Mutating a minibinder against a DUF559 domain-containing protein

The target was a DUF559 domain-containing protein from the Parcubacteria group.

Target sequence: MDSKFLYNHKSLRDRRRDLRNNQTSAEKLLWKYISHDKILGLRFLRQYSVGPYVLDFYCSKIRLGIEVDGEIHNKEERKVYDQDRDKYLRNLDVDTIRFWNDDVLNDIKSVLDKLQNKIKSLNEK

Starting minibinder: DEELKEMKKELDDMIYKMQKDLQYLGKKIEEKHKLKEPDEKLDSAIEITISILKDDLKKIEELAEKIGEEKFKKAAQKAKDRLEELIAAR

Folding the sequences together gives this model.
Amino acid sequence: MDSKFLYNHKSLRDRRRDLRNNQTSAEKLLWKYISHDKILGLRFLRQYSVGPYVLDFYCSKIRLGIEVDGEIHNKEERKVYDQDRDKYLRNLDVDTIRFWNDDVLNDIKSVLDKLQNKIKSLNEK
Amino acid sequence: DEELKEMKKELDDMIYKMQKDLQYLGKKIEEKHKLKEPDEKLDSAIEITISILKDDLKKIEELAEKIGEEKFKKAAQKAKDRLEELIAAR
Repeated sequence: MDSKFLYNHKSLRDRRRDLRNNQTSAEKLLWKYISHDKILGLRFLRQYSVGPYVLDFYCSKIRLGIEVDGEIHNKEERKVYDQDRDKYLRNLDVDTIRFWNDDVLNDIKSVLDKLQNKIKSLNEK
Repeated sequence: DEELKEMKKELDDMIYKMQKDLQYLGKKIEEKHKLKEPDEKLDSAIEITISILKDDLKKIEELAEKIGEEKFKKAAQKAKDRLEELIAAR
């Protein structure tokens, strides 16, 4: 086995595990508030695919995806990926709203207010 | 037992999503029929949605067969029939 691949594999596994743990905590907290139709009577689904993309939460009735993201050091690569994902989703009439892990964990009230406002804006059309 | 509950929840969610995506597809086909000229974005959205629904239907059928309950098998068949109807109407 190439030692270069061994180093990268171990480092990538450790980093991915840490990111998943933080993501899981924020996702679990948000799910506590939106599950069982608790937000404006809407049914959200978890980890749902739309083509090649997986949304953290998705409401089929209004075609709204929710992403809970950790901060990333390479913001330019993240920007390009998000633009491609948003374009694909928008072509299928899927709208998205994004929240940072820290905002969910530390300011859930603000997250829920922003989410409710987004939902209401989609219904007013 | 707990695994079966999770499988049923997953299938119920998949059927719900498919029902809503079928409604979306129907609306897009109606929009297409009202246009006097082709719309590439609308045609692409219709074909991508059909492809997604075909894939989702296969997963729904596999899980419904695994669970073995008639209500899920009937729901899967109803979704299949509606998808075929919409494909023919596009």

All structures and binding effects described here came from computation, not from experiment.

Round 1 made two mutations in the binder's first helix, K17M and Y24V. K17 had rested against target Y48, while Y24 had lain against target R63 and D93 and hydrogen-bonded to D93 and the backbone of L92. Computed binding fell sharply relative to the starting design, and the variant could not be placed reliably on the target. Valine lacks tyrosine's reach and hydroxyl, a plausible cause, but this round did not separate the two mutations.

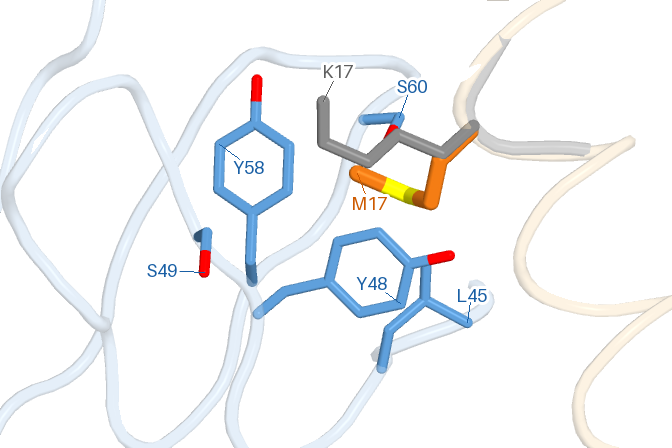
K17M, with the variant laid onto the earlier pose, showing the old side chain in gray, the new one in orange and target L45, Y48, S49, Y58 and S60 in blue. These views use one predicted model apiece and draw its polar contacts as dashes; the description keeps to bonds found in a majority of the models.

Round 2 paired D12E in the first helix with I52V in the second. Binder D12 had formed a salt bridge with target R43, and I52 had sat against target G51. The variant was expected to be a weaker binder and was set aside. Both new residues only grazed those partners, although binder S44 gained a hydrogen bond to target N91. Each mutation kept the chemistry but changed the size by one carbon, suggesting that exact fit mattered at one or both sites.

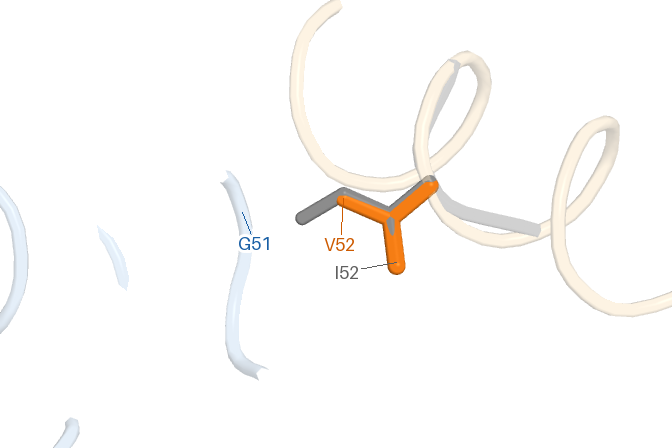
I52V beside target G51, with the old binder laid onto the new pose.

Round 3 tried Y24E, replacing the binder tyrosine that met target R63, L92 and D93. Computed binding went far down, and no dependable bound arrangement emerged. Glutamate could in principle pair with R63, but it probably could not replace the ring's packing, and it would bring a negative charge near D93.

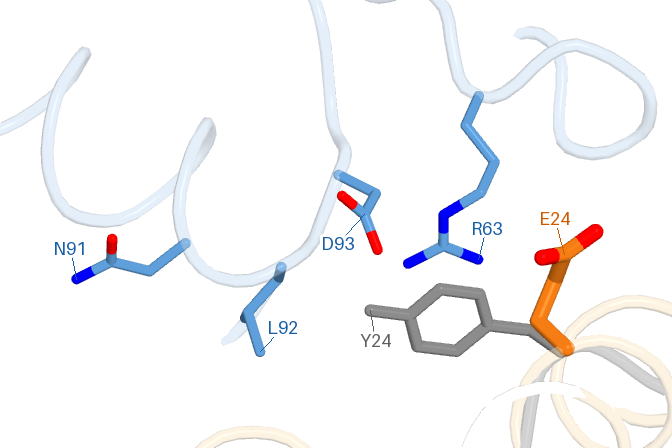
Y24E near target R63, N91, L92 and D93, with the variant laid onto the earlier pose.

In round 4, Y24V alone replaced that same ring and its hydrogen bonds to target L92 and D93. The prediction was for a much weaker binder, with no trustworthy placement. This mutation was therefore enough to produce a loss like that of round 1, leaving the effect of K17M unknown. A small hydrophobic side chain appeared to be no substitute for tyrosine.

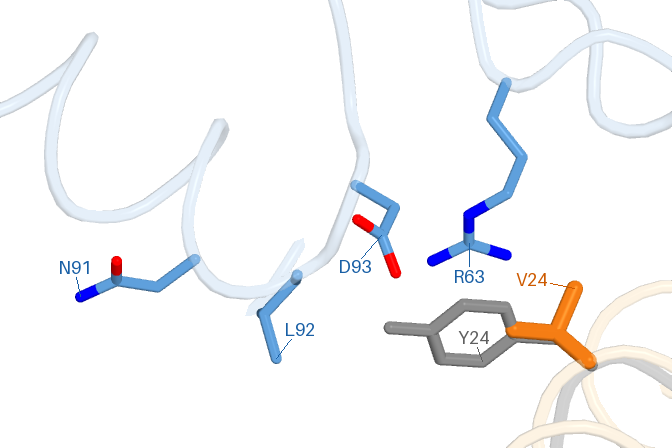
Y24V superimposed on the earlier pose, with target R63, N91, L92 and D93.

Round 5 introduced A45F in the binder's second helix, where alanine had only brushed target N91 and L92. Computed binding went down. The phenylalanine did settle against target L92 and D93, but binder Y24 lost its hydrogen bond to the L92 backbone. The added ring may have crowded the tyrosine, costing more than the new packing returned.

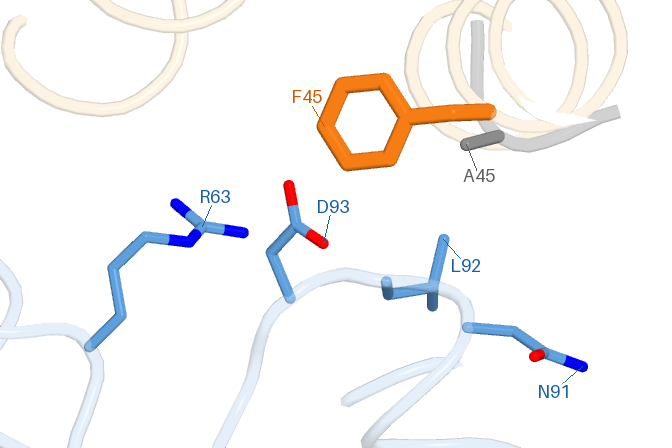
A45F with target R63, N91, L92 and D93.

Round 6 combined K17F and Y24F, at the binder positions that touched target Y48 and the patch of R63, L92 and D93, respectively. A large drop in computed binding followed, and the complex could not be modelled with confidence. Phenylalanine at 24 kept the ring but removed the hydrogen-bonding hydroxyl, while at 17 it added rigid bulk. Either could have been responsible.

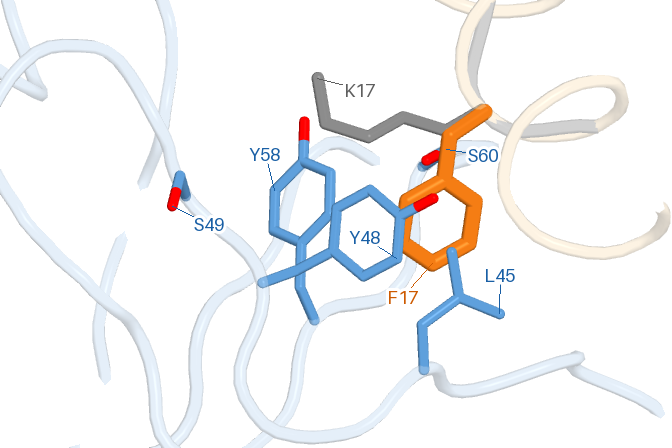
K17F laid onto the earlier pose, among target L45, Y48, S49, Y58 and S60.

Round 7 made D13F and K17L, a turn apart on the first helix. Binder D13 had formed a salt bridge with target R43 and touched L45, and K17 had leaned on target Y48. This design was expected to be a far weaker binder, and its position on the target was uncertain. Losing a charge partner for R43 was one likely cost, though neither mutation was tested alone.

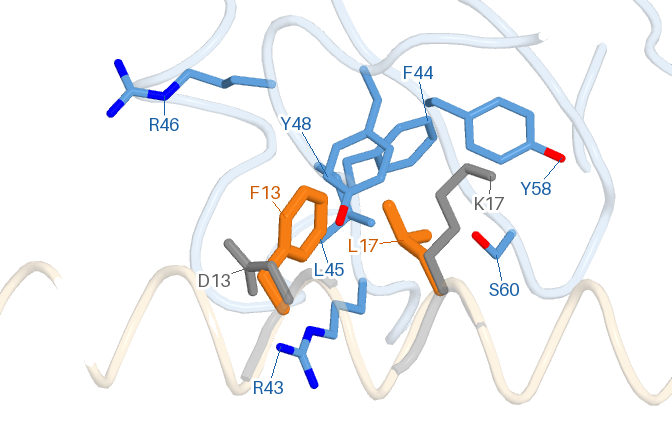
D13F and K17L laid onto the earlier pose, near target residues including R43, L45, Y48 and S60.

Round 8 tested D21M, at the first-helix aspartate that had paired with target R63. Computed binding dropped steeply, leaving no reliable complex to inspect. Methionine is longer, uncharged and a poor hydrogen-bond partner, so it probably suited this polar part of the target badly.

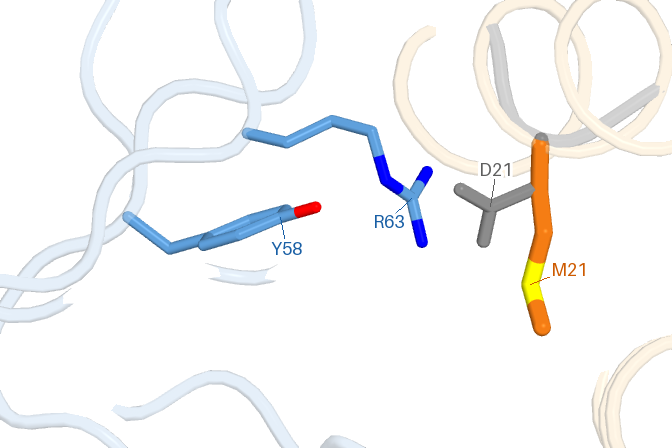
D21M with target Y58 and R63, the variant laid onto the earlier pose.

In round 9 the only mutation was K17Y, at the binder lysine lying against target Y48. The result was a predicted binder much weaker than the start, again without a credible placement. Position 17 could thus upset the modelled interface by itself. A flexible lysine may have fitted a space too tight for a rigid ring.

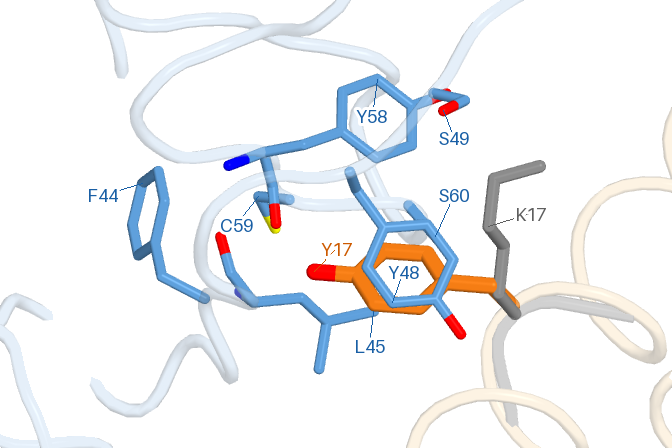
K17Y laid onto the earlier pose, surrounded by target residues including L45, Y48, Y58 and S60.

Round 10 made M14S in the first helix, where methionine had made only glancing contact with target Y48. Computed binding was essentially unchanged, and the starting sequence remained the best design so far. The serine had no lasting contact with the target, consistent with a peripheral position. The salt bridge from binder D21 to target R63 also disappeared, hinting that D21M had cost more than that charge pair alone.

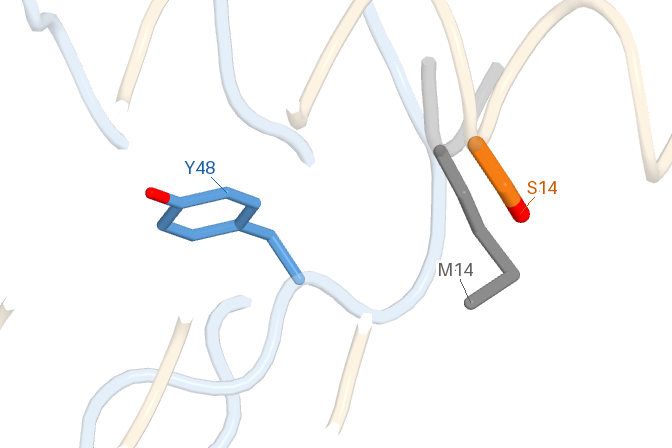
M14S beside target Y48.

Round 11 brought in E37K in a binder loop and D55K in the second helix. Neither acidic residue had been in steady contact with the target. Computed binding went up, and this became the best design so far, with both mutations carried forward. Neither lysine made a steady contact either, so the contacts did not explain the gain. A shift in overall charge or in the binder's own stability was possible.

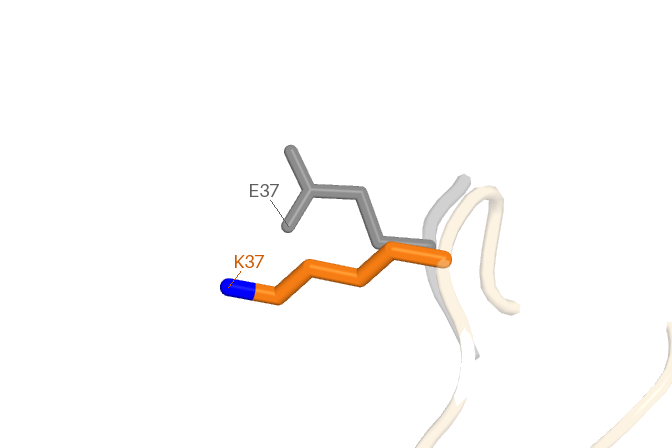
E37K, with no target residue close enough to be drawn.

Round 12 added Y16W and K17Y to that design. In it, binder Y16 lay against target R43 and L45, and K17 against target Y48. Computed binding went down heavily, and no convincing bound structure was found. K17Y had done similar damage alone in round 9 and probably sufficed here, so little could be learned about tryptophan at 16.

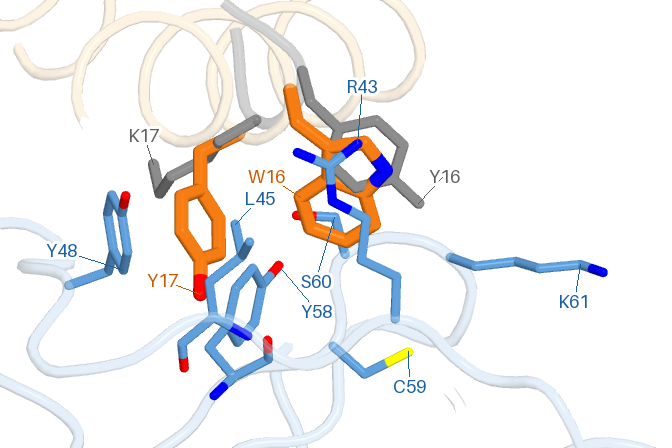
K17Y and Y16W laid onto the earlier pose, with target residues including R43, L45, Y48 and S60.

Round 13 tried K20Y in the first helix, where the lysine had touched target S60. The variant was expected to be a stronger binder and replaced the best design so far. The tyrosine kept the contact with S60 and extended it to target K61. Its ring probably offered a broader packing surface, and removing a positive charge near K61 may also have helped.

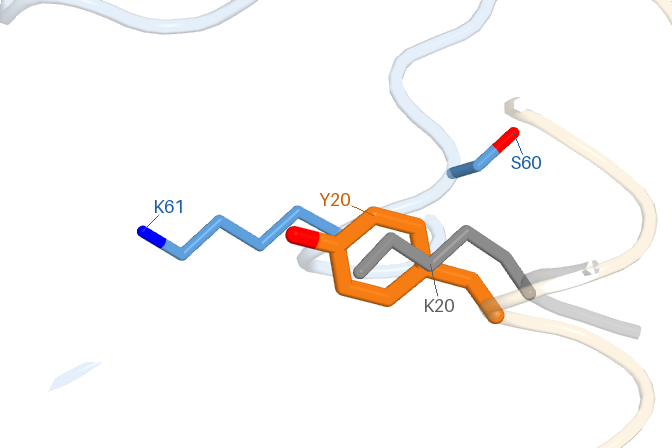
K20Y with target S60 and K61.

Round 14 made Y16E, at the binder tyrosine resting on target R43. Computed binding declined, and the mutation was not kept. The glutamate still lay against R43 and added a salt bridge to it. Binder K17 also gained a hydrogen bond to target Y48 and a contact with S60, while binder I52 came away from target G51. An exposed salt bridge may have been worth less than aromatic packing, particularly with binder D12 and D13 already placed to pair with that arginine.

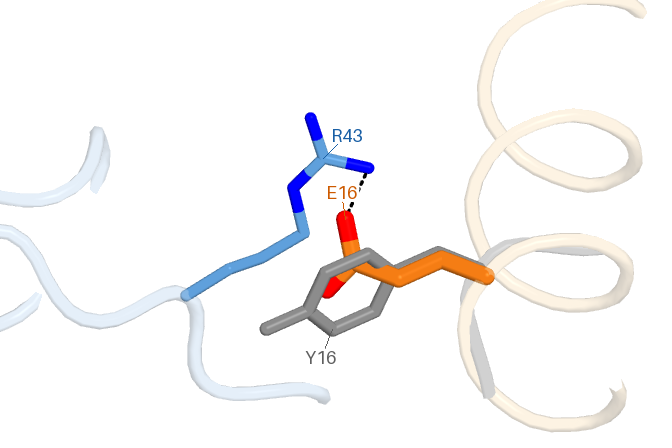
Y16E beside target R43, with the old binder laid onto the new pose.

Round 15 combined Y24R and A45L. Binder Y24 had packed against target R63, L92 and D93 and hydrogen-bonded to the latter two, while A45 had skimmed target N91 and L92. A much weaker binder was predicted, with no secure position on the target. Arginine might have been repelled by R63, and leucine might have crowded the site, but their effects were not separated.

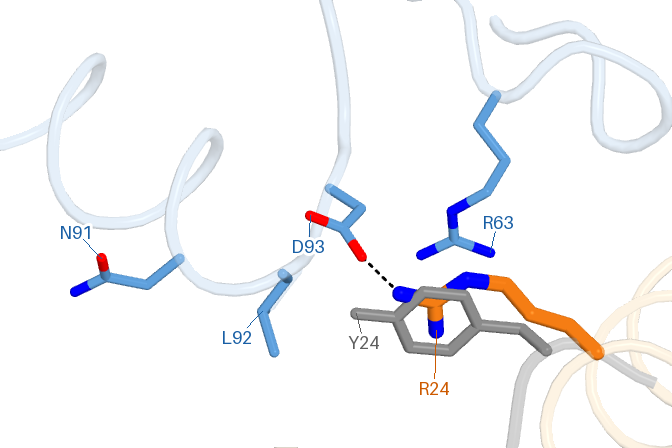
Y24R with target R63, N91, L92 and D93.

Round 16 made K17A in the first helix and K41I in the second. Binder K17 had rested on target Y48, and K41 had hardly reached target N91. Computed binding rose, and both mutations were kept. A17 sat against target L45 and hydrogen-bonded through its backbone to S60, while I41 packed against target N91. Binder D21 and D56 gained hydrogen bonds to target Y58 and Y48, respectively, and binder I52 moved from target G51 to V50. Packing was lost between binder D13 and target L45, and between binder Y24 and target L92. The small alanine may have let the helix settle closer, which would fit the loss with K17Y, but isoleucine's new contact could also have contributed.

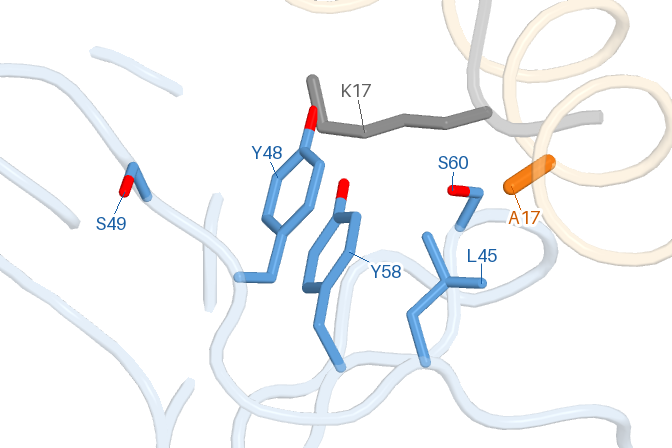
K17A among target L45, Y48, S49, Y58 and S60.

The best design overall came from round 16. It carried K17A, K20Y, E37K, K41I and D55K, had a confidently modelled interface, and was expected to be a far stronger binder than the start.

Final sequence: DEELKEMKKELDDMIYAMQYDLQYLGKKIEEKHKLKKPDEILDSAIEITISILKKDLKKIEELAEKIGEEKFKKAAQKAKDRLEELIAAR

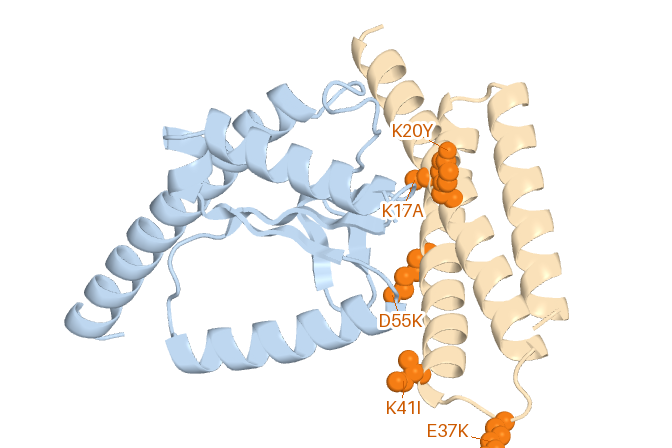
The whole final complex, with the target in pale blue, the binder in pale orange and the side chains that differ from the start as orange spheres.

The predictions favored a first helix that matched the target's charged and polar surface. Binder position 24 called for tyrosine, packed against target R63 and D93 and hydrogen-bonded to D93 and the L92 backbone, with binder K28 also pairing with D93. Aspartate suited position 21, where it finally linked target Y48, Y58, S60 and R63. Target R43 was best served by binder D12 and D13 together with the ring of Y16, and target S60 and K61 by tyrosine at 20. Alanine at 17 was favored in combination with isoleucine at 41, as were lysines at 37 and 55 as a pair. On the second helix, I48 covered target Y88 and L92, I52 met target V50, and D56 hydrogen-bonded to target Y48.

The predictions argued against replacing binder Y24, putting a bulky ring at 17 or 45, making 21 hydrophobic, or trading the ring at 16 for another acid. Even the conservative pair D12E and I52V lowered computed binding, and extra contacts did not reliably raise it when existing ones were lost.